# Side-chain swaps in an antibody Fv against UPF0235 protein D7I44_00785

The target was UPF0235 protein D7I44_00785 from Actinomycetes. The site was a surface of beta strands bordered by loops and helices. Every structure and outcome here was a computed prediction, with no binding experiment behind it.

Target sequence: MRIEVRVRPGASRTLVGGEHDGALVVRVAERAVDGKATDAALAALAKAFGVRRRDVSLVTGATSRTKLVDIDGATEARLESLKRLP

Starting antibody Fv: VH: EVQLVQSGAEVKKPGASVKVSCKASGYTFIGHGIHWVRQAPGQGLEWIGGIVPYNGETKYRRKFQGRVTMTADTSTSTVYMELSSLRSEDTAVYYCTRVIFPGKLIYFDYWGQGTLVTVSS VL: DVQVTQSPSSLSASVGDRVTITCRSSQSLKLQKGYHALSWYLHKPGKAPQLLIYGASNRASGVPDRFSGSGSGTDFTLTISSLQPEDFATYYCLQLLSYPETFGQGTKVEIK

In silico complex, binder last:
Amino acid sequence: MRIEVRVRPGASRTLVGGEHDGALVVRVAERAVDGKATDAALAALAKAFGVRRRDVSLVTGATSRTKLVDIDGATEARLESLKRLP
Amino acid sequence: EVQLVQSGAEVKKPGASVKVSCKASGYTFIGHGIHWVRQAPGQGLEWIGGIVPYNGETKYRRKFQGRVTMTADTSTSTVYMELSSLRSEDTAVYYCTRVIFPGKLIYFDYWGQGTLVTVSS
Amino acid sequence: DVQVTQSPSSLSASVGDRVTITCRSSQSLKLQKGYHALSWYLHKPGKAPQLLIYGASNRASGVPDRFSGSGSGTDFTLTISSLQPEDFATYYCLQLLSYPETFGQGTKVEIK
Repeated sequence: MRIEVRVRPGASRTLVGGEHDGALVVRVAERAVDGKATDAALAALAKAFGVRRRDVSLVTGATSRTKLVDIDGATEARLESLKRLP
Repeated sequence: EVQLVQSGAEVKKPGASVKVSCKASGYTFIGHGIHWVRQAPGQGLEWIGGIVPYNGETKYRRKFQGRVTMTADTSTSTVYMELSSLRSEDTAVYYCTRVIFPGKLIYFDYWGQGTLVTVSS
Repeated sequence: DVQVTQSPSSLSASVGDRVTITCRSSQSLKLQKGYHALSWYLHKPGKAPQLLIYGASNRASGVPDRFSGSGSGTDFTLTISSLQPEDFATYYCLQLLSYPETFGQGTKVEIK
């Protein structure tokens, strides 16, 4: 499943949940510098969907806060449940 | 201006390997994925795989798994595709192309000029 | 895997004709409401493929307005409103919803 995600770096804690303009929000504690926020976002997505890190692939958007991610084993039901979180 | 410039044509024997380069310019290299597509004589376009230069992660079409390796060199903004154990049916023109996601939409926007690989006895 | 099937495999038409090519997907290509992971490409012998249409209906920069795309979900159409001599080529649809990326088998357009 390909999922649009919006990465919010520099948060107080890592949290996957909520929706911004159709994208799943991914908060990470890492700062945006040097792409560390991207790696942290991919790891957080794996945990949130209950899949392995190797099941989460960046499709493109490495240098953008809005990214396209492929998550093998993700379901539409789980995605919608995560998007509804506050 | 975005450009993808590929290495020159190659002639190979069955069982050999070939390594095709794709040098990118005119954009932030690590920001976008690079994919490889081929066309054998008389056939349609066939996706081989793609690489994300940011972290080196790859995805390959199942039929190429085990024979293809894609790598990226960020210091030269170059992607490589190596295909091993060549057979006559691997004779094709090989293209690199850039995948872009400018908000909600995904597509291949720029293509390399193509590299003819000929595999003959 | 997502499969895309084009129709027809080939056609012959005269300059000025309206040409319609269809692409049907084995599953919905919707990324989100109003956004589809389907593109159309033109391919001529000896040249790289050229992007015509992205997101099912958006014309790429520099593409003449006689080219248009339409459709949603699983059914998509490329239309050439008035065929020109330079339009002889093979046309491909491509889905980019999920790996592996898949092209349609192609539609060869020949000018009479």

Residues were numbered sequentially along each chain, not by an antibody scheme. At the start, CDR-H3 lay across target Glu4, Thr60 and Leu68, CDR-H2 reached target Gly35 and Ala62, and CDR-L3 met target Arg2.

Variant 1. Light-chain Gly34 to Asn changed a CDR-L1 residue with no lasting target contact. The swap had no appreciable effect on predicted binding and was not kept. Asparagine found no partner either, which probably explains the tolerance, although heavy-chain Gly31 gained a backbone hydrogen bond with target Ala62.

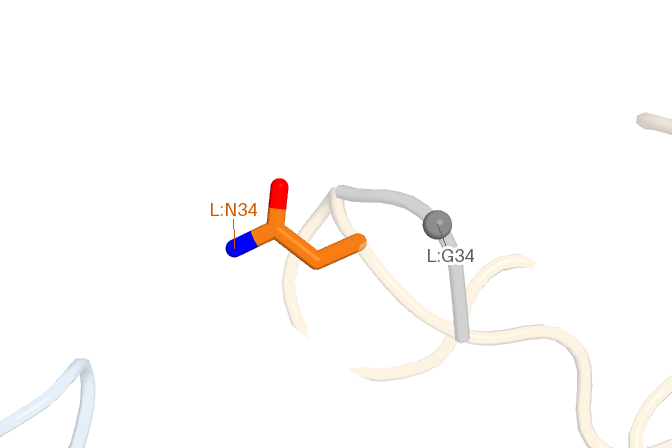
Light-chain Gly34 to Asn, with the old residue gray and the new one orange; target residues, blue in close-ups, were too distant to draw. Only one of the repeated predictions is pictured each time, with dashes for its possible hydrogen bonds; only those that persist from model to model count as bonds in the text.

Variant 2. Heavy-chain Ile34 to Met came with light-chain Gln32 to Ser. The CDR-H1 isoleucine had no steady contact, while the CDR-L1 glutamine grazed target Glu4, Asp21 and Gly22. The pair was a probable wash in the model and was dropped. Neither new residue engaged the target, though light-chain Leu31 settled against target Leu68. The glutamine's faint contacts apparently contributed little.

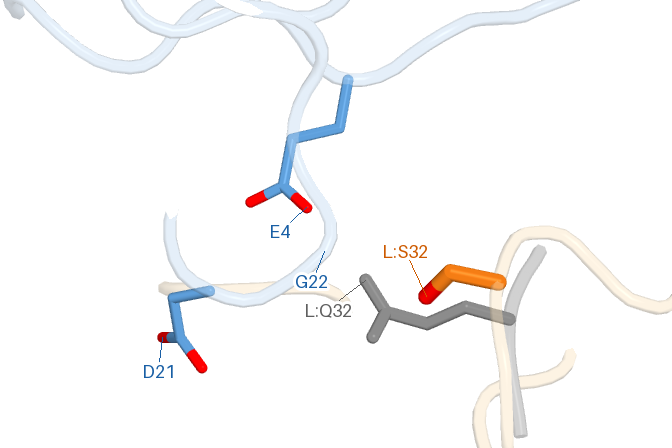
Light-chain Gln32 to Ser, with target Glu4, Asp21 and Gly22.

Variant 3. Heavy-chain Pro102 to Glu, in CDR-H3, accompanied light-chain Tyr35 to Phe, in CDR-L1. Neither original residue touched the target consistently. The model predicted improved binding, and this became the best design so far. The replacements made no steady contacts either, while heavy-chain Phe101 and Lys104 lost packing on target Thr60 and Glu4, respectively. The contacts did not explain the gain, and neither swap could be credited alone.

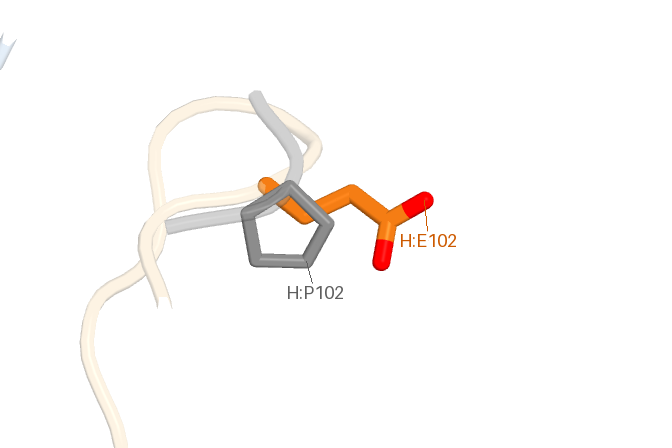
Heavy-chain Pro102 to Glu, with no target residue near enough to draw.

Variant 4. Heavy-chain Val99 to Asp altered a CDR-H3 residue whose backbone hydrogen-bonded to target Thr60. Our calculations indicated that the swap favored complex formation, and it was carried forward. Aspartate hydrogen-bonded to that threonine and packed against it. The two packing contacts lost in variant 3 returned, while heavy-chain Gly31 and Gly33 lost backbone hydrogen bonds to target Gly61 and Thr60. A carboxylate can accept a hydrogen bond from a hydroxyl, as valine's side chain cannot, which plausibly made it the better partner.

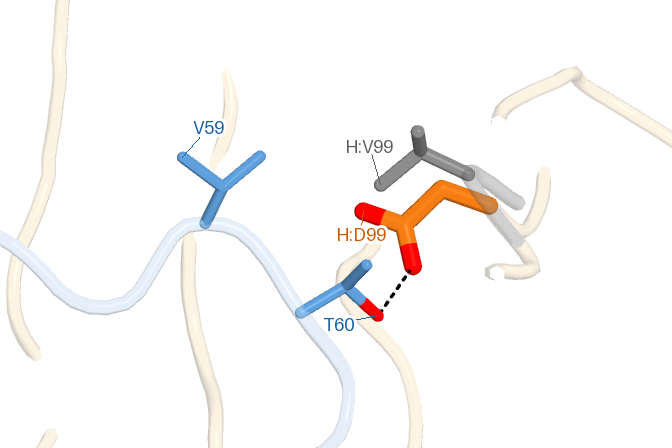
Heavy-chain Val99 to Asp, with target Val59 and Thr60.

Variant 5. Light-chain Gln32 to Tyr was combined with light-chain Glu101 to Tyr. The glutamine brushed target Glu4 and Gly22, and the CDR-L3 glutamate formed a salt bridge with target Arg2. The prediction was strongly unfavorable, and both swaps were discarded. The antibody could not be placed reliably, so its new contacts were unknown. Removing the arginine's charge partner was a plausible cause, but this pair could not separate the two effects.

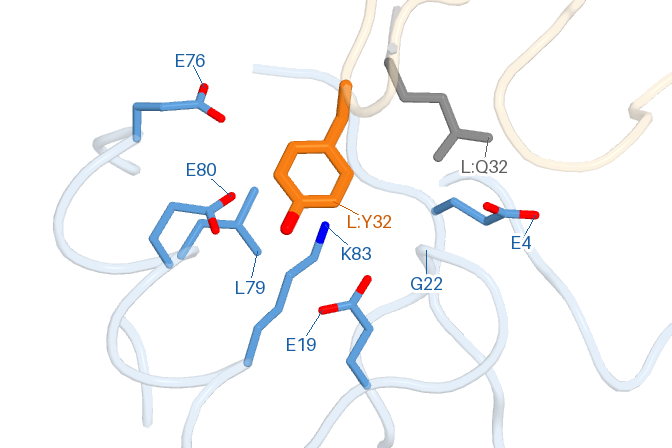
Light-chain Gln32 to Tyr, overlaid on the earlier pose, with target residues including Glu4, Gly22, Leu79 and Lys83.

Variant 6. Heavy-chain Ile106 to Glu was paired with light-chain Leu31 to Tyr. The CDR-H3 isoleucine rested on target Leu68, and the CDR-L1 leucine skimmed target Arg2 and Leu68. The model pointed to a probable severe impairment, so neither was kept. No trustworthy bound arrangement emerged. Burying a charge beside the target's leucine could have been costly, as could crowding by the larger tyrosine.

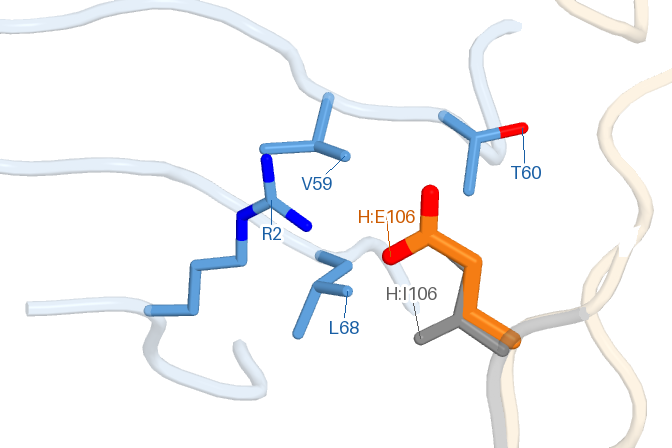
Heavy-chain Ile106 to Glu, overlaid on the earlier pose, with target Arg2, Val59, Thr60 and Leu68.

Variant 7. Heavy-chain Glu57 to Lys came with heavy-chain Ile100 to Leu. At this stage the CDR-H2 glutamate only grazed target Arg53, Ser57 and Leu58, and the CDR-H3 isoleucine just reached target Thr60. The model predicted essentially unaltered binding, and the best design so far stood. Neither replacement held a contact, and heavy-chain Lys104 lost its packing against target Glu4. That even a charge reversal was tolerated suggested these positions carried little load.

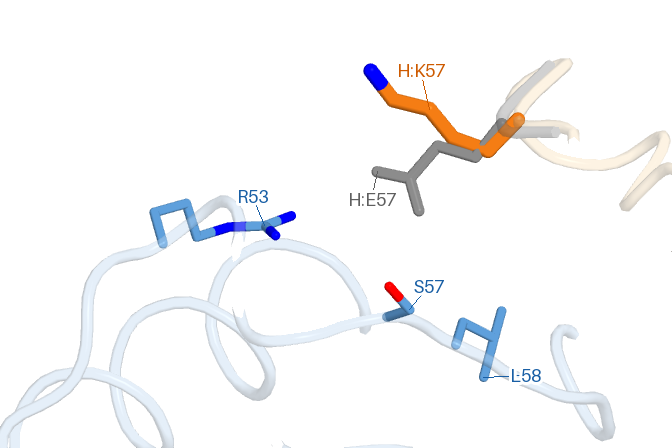
Heavy-chain Glu57 to Lys, with target Arg53, Ser57 and Leu58.

Variant 8. Heavy-chain Tyr54 to Leu accompanied heavy-chain Ile106 to Trp. The CDR-H2 tyrosine hydrogen-bonded to the backbone of target Gly35 and lay against target Thr38 and Ala62, while the isoleucine sat on target Leu68. Our calculations indicated that the pair disfavored complex formation, and it was dropped. Leucine packed against target Gly35 and Ala62 without the hydrogen bond, and tryptophan spread over target Arg2, Val59, Thr60 and Leu68. Heavy-chain Glu57 gained a hydrogen bond to the backbone of target Leu58, but heavy-chain Lys59 lost one to target Ser57, and heavy-chain Asp99 stopped packing against target Thr60. The bulky indole may have disturbed its neighbors, although either swap could have been responsible.

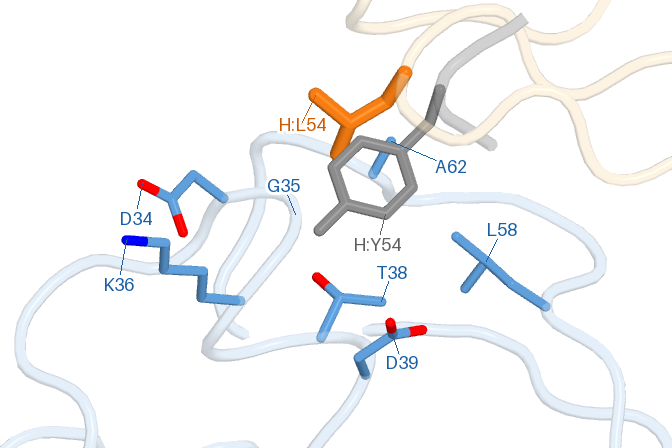
Heavy-chain Tyr54 to Leu, with target residues including Gly35, Thr38 and Ala62.

Variant 9. Heavy-chain Tyr54 to Asn, made alone, replaced the same ring beside target Gly35, Thr38 and Ala62. The computed effect was highly unfavorable, and tyrosine stayed. Asparagine kept only the alanine contact. Heavy-chain Lys59 also lost its hydrogen bond to target Ser57, and heavy-chain Lys104 its packing against target Glu4. A short polar side chain probably lacked the nonpolar bulk to cover this patch.

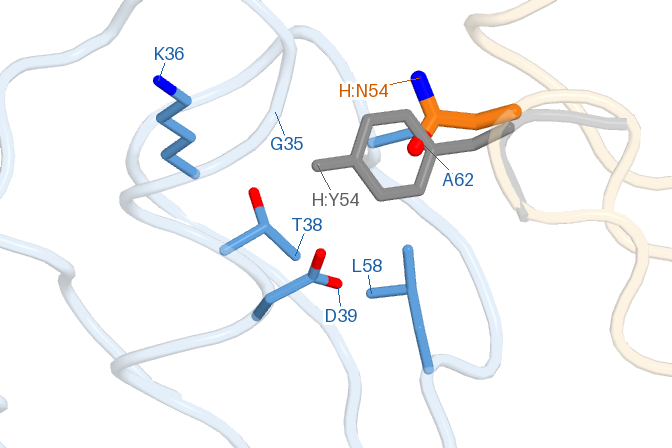
Heavy-chain Tyr54 to Asn, with target residues including Gly35, Thr38, Leu58 and Ala62.

Variant 10. Heavy-chain Ile100 to Thr and Phe101 to Val changed adjacent CDR-H3 residues. The isoleucine brushed target Thr60, while the phenylalanine pressed against target Glu4, Thr60, Lys67 and Leu68. In the model this was a probable large impairment, and it was not kept. Both replacements merely skimmed target Thr60 and Gly61, with valine also grazing target Thr63 and Ser64. Heavy-chain Tyr54 gained packing on target Gly35, but heavy-chain Asp99 lost packing on target Thr60, and heavy-chain Lys104 lost its polar links to target Glu4 and Asp21. The pair seemingly gave up the ring's contacts without supplying firm alternatives.

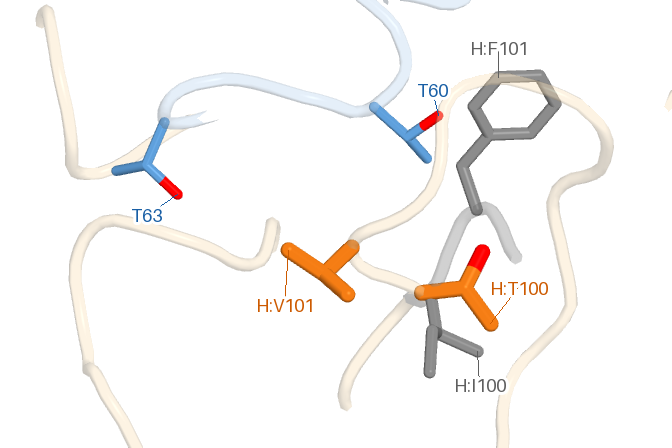
Heavy-chain Phe101 to Val and Ile100 to Thr, with the old binder overlaid on the new pose beside target Thr60 and Thr63.

Variant 11. Heavy-chain Ile30 to Leu was combined with heavy-chain Phe101 to Asn. The CDR-H1 isoleucine leaned on target Thr63, and the phenylalanine covered target Glu4, Thr60, Lys67 and Leu68. The model predicted improved binding, making this the best design so far. The antibody shifted on the target. Leucine only grazed target Ala62 and Thr63, whereas asparagine packed against target Gly61 and hydrogen-bonded to the backbone of target Ala62 and Thr63 and to the latter's side chain. The backbone of heavy-chain Glu102 now hydrogen-bonded to target Thr60 in place of heavy-chain Asp99. Heavy-chain Tyr54 and Ile106 gained packing, while heavy-chain Val52 and Lys104 lost some. An amide both donates and accepts hydrogen bonds, which likely suited this target loop, but the asparagine was never tested alone.

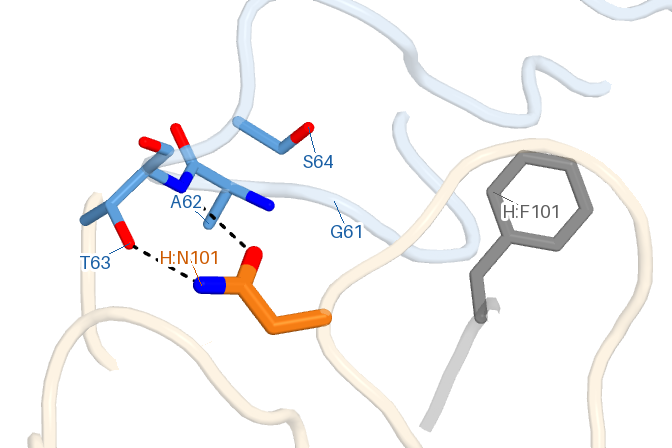
Heavy-chain Phe101 to Asn, with the old binder overlaid on the new pose beside target Gly61, Ala62, Thr63 and Ser64.

Variant 12. Heavy-chain Gly103 to Arg changed a CDR-H3 residue in faint contact with target Glu4, Thr60, Thr66, Lys67 and Leu68. Our calculations indicated that it strongly disfavored complex formation, so glycine remained. No dependable pose was found. With so many target residues nearby, there was probably no room for arginine, and the loop may also have needed glycine's backbone freedom.

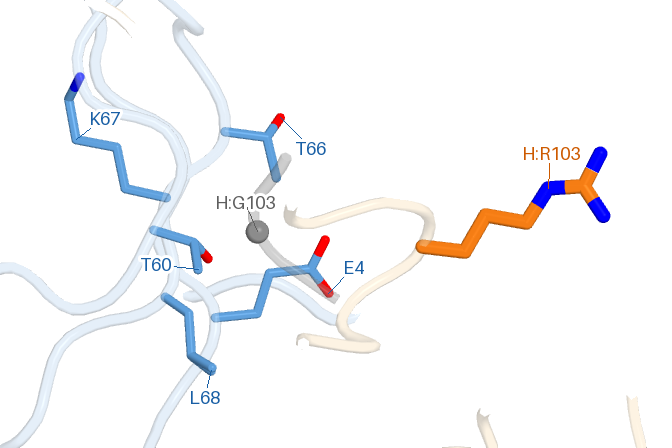
Heavy-chain Gly103 to Arg, overlaid on the earlier pose, with target Glu4, Thr60, Thr66, Lys67 and Leu68.

Variant 13. Light-chain Gln32 to Tyr came with light-chain Lys33 to Ser. The glutamine now brushed target Ile3, Glu4, Gly22, Leu79 and Lys83. The lysine formed a salt bridge with target Glu4, hydrogen-bonded to the backbone of target Asp21 and lay on target Gly22. The predicted net effect was negligible, and the pair was not adopted. Serine made no steady contact, but tyrosine packed against target Glu76, Leu79, Glu80 and Lys83, hydrogen-bonding to target Glu80. Heavy-chain Lys104 took over the salt bridge with target Glu4, so gains and losses may have cancelled.

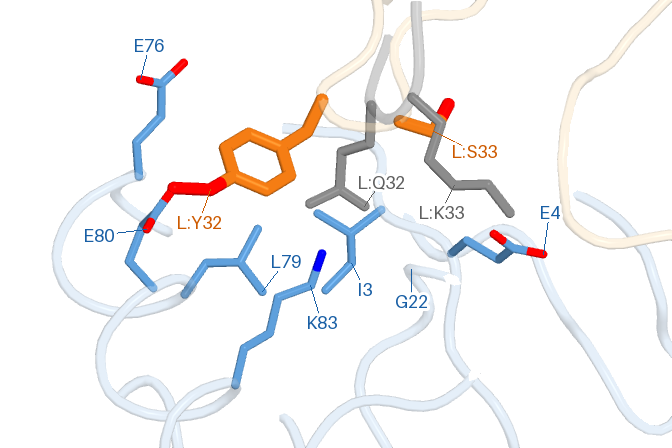
Light-chain Gln32 to Tyr and Lys33 to Ser, with target residues including Glu4, Gly22, Leu79 and Glu80.

Variant 14. Heavy-chain Tyr54 to Ile replaced the ring that hydrogen-bonded to the backbone of target Gly35 and now covered target Thr38, Ala62 and Thr63. The model made it a probable wash, and tyrosine was retained. Isoleucine packed against target Gly35 and Ala62. Heavy-chain Val52 regained target Leu58 and the backbone of heavy-chain Leu105 hydrogen-bonded to target Thr60, while light-chain Tyr99 lost packing on target Arg2. In this pose, at least, nonpolar bulk appeared sufficient without the hydroxyl.

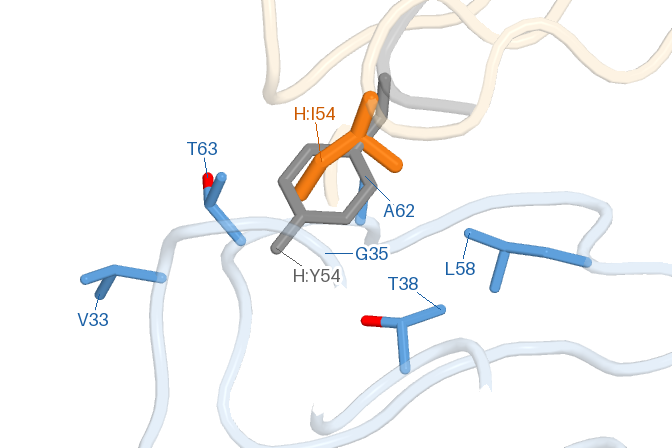
Heavy-chain Tyr54 to Ile, with target residues including Gly35, Thr38, Ala62 and Thr63.

Variant 15. Light-chain Leu31 to Lys altered a residue that only just reached target Arg2. The model predicted greatly impaired binding, and the swap was rejected. The complex could not be modelled with confidence. A positive charge beside the arginine may have repelled it, or the leucine may have supported the shape of CDR-L1, which would also fit variant 6.

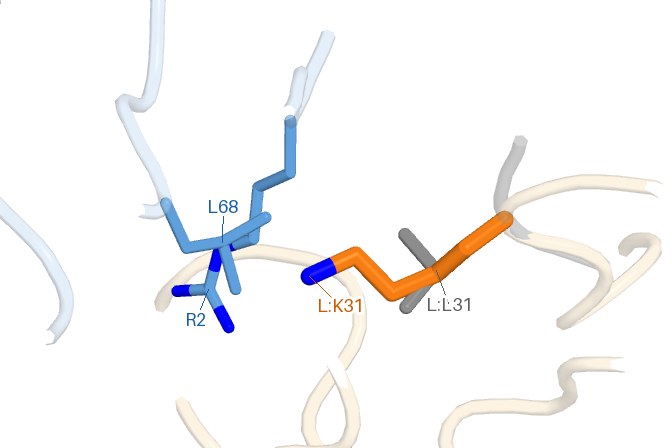
Light-chain Leu31 to Lys, overlaid on the earlier pose, with target Arg2 and Leu68.

Variant 16. Light-chain Glu101 to Tyr, this time alone, replaced the salt-bridge partner of target Arg2. Our calculations indicated that it heavily disfavored complex formation, and glutamate stayed. No reliable pose emerged. A bulky neutral ring presumably could not stand in for the carboxylate, which suggested that this swap was also enough to explain variant 5.

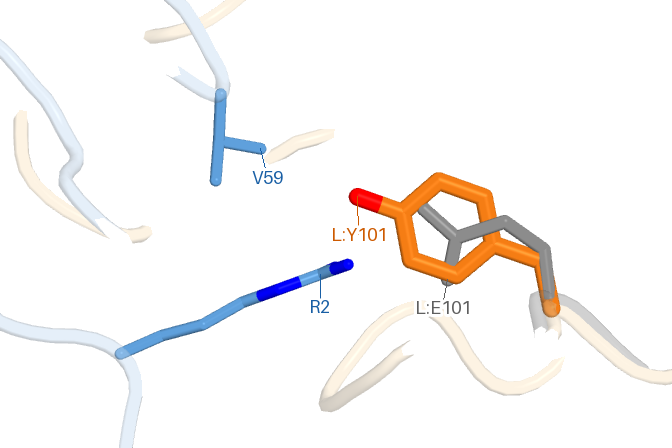
Light-chain Glu101 to Tyr, overlaid on the earlier pose, with target Arg2 and Val59.

The best design overall was variant 11, which carried heavy-chain Ile30 to Leu, Val99 to Asp, Phe101 to Asn and Pro102 to Glu, plus light-chain Tyr35 to Phe. Its predicted binding was far better than the starting design's, and its interface was modelled with confidence.

Final design: VH: EVQLVQSGAEVKKPGASVKVSCKASGYTFLGHGIHWVRQAPGQGLEWIGGIVPYNGETKYRRKFQGRVTMTADTSTSTVYMELSSLRSEDTAVYYCTRDINEGKLIYFDYWGQGTLVTVSS VL: DVQVTQSPSSLSASVGDRVTITCRSSQSLKLQKGFHALSWYLHKPGKAPQLLIYGASNRASGVPDRFSGSGSGTDFTLTISSLQPEDFATYYCLQLLSYPETFGQGTKVEIK

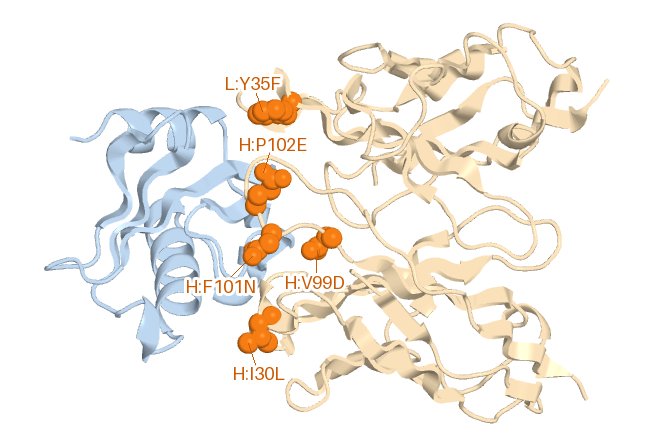
The whole final complex, with the target pale blue, the binder pale orange and side chains that differ from the start as orange spheres.

The predictions favored a CDR-H3 that offered hydrogen bonds along target Thr60 to Thr63. Short polar side chains suited this stretch: aspartate at heavy-chain 99, supported by a single swap, and asparagine at heavy-chain 101, supported only within a pair. They also favored an acid at light-chain 101 facing target Arg2, which the backbones of light-chain Leu96 and Leu97 and the ring of light-chain Tyr99 helped to hold.

Around these polar contacts, the predictions favored tyrosine or a nonpolar residue such as isoleucine at heavy-chain 54, and retaining heavy-chain Ile106 against target Leu68, although that residue was only varied in pairs. Target Glu4 appeared to accept a lysine from either chain. The changes to avoid were a short polar residue at heavy-chain 54, a large side chain at heavy-chain 103, a positive charge at light-chain 31 and a neutral ring in place of light-chain Glu101.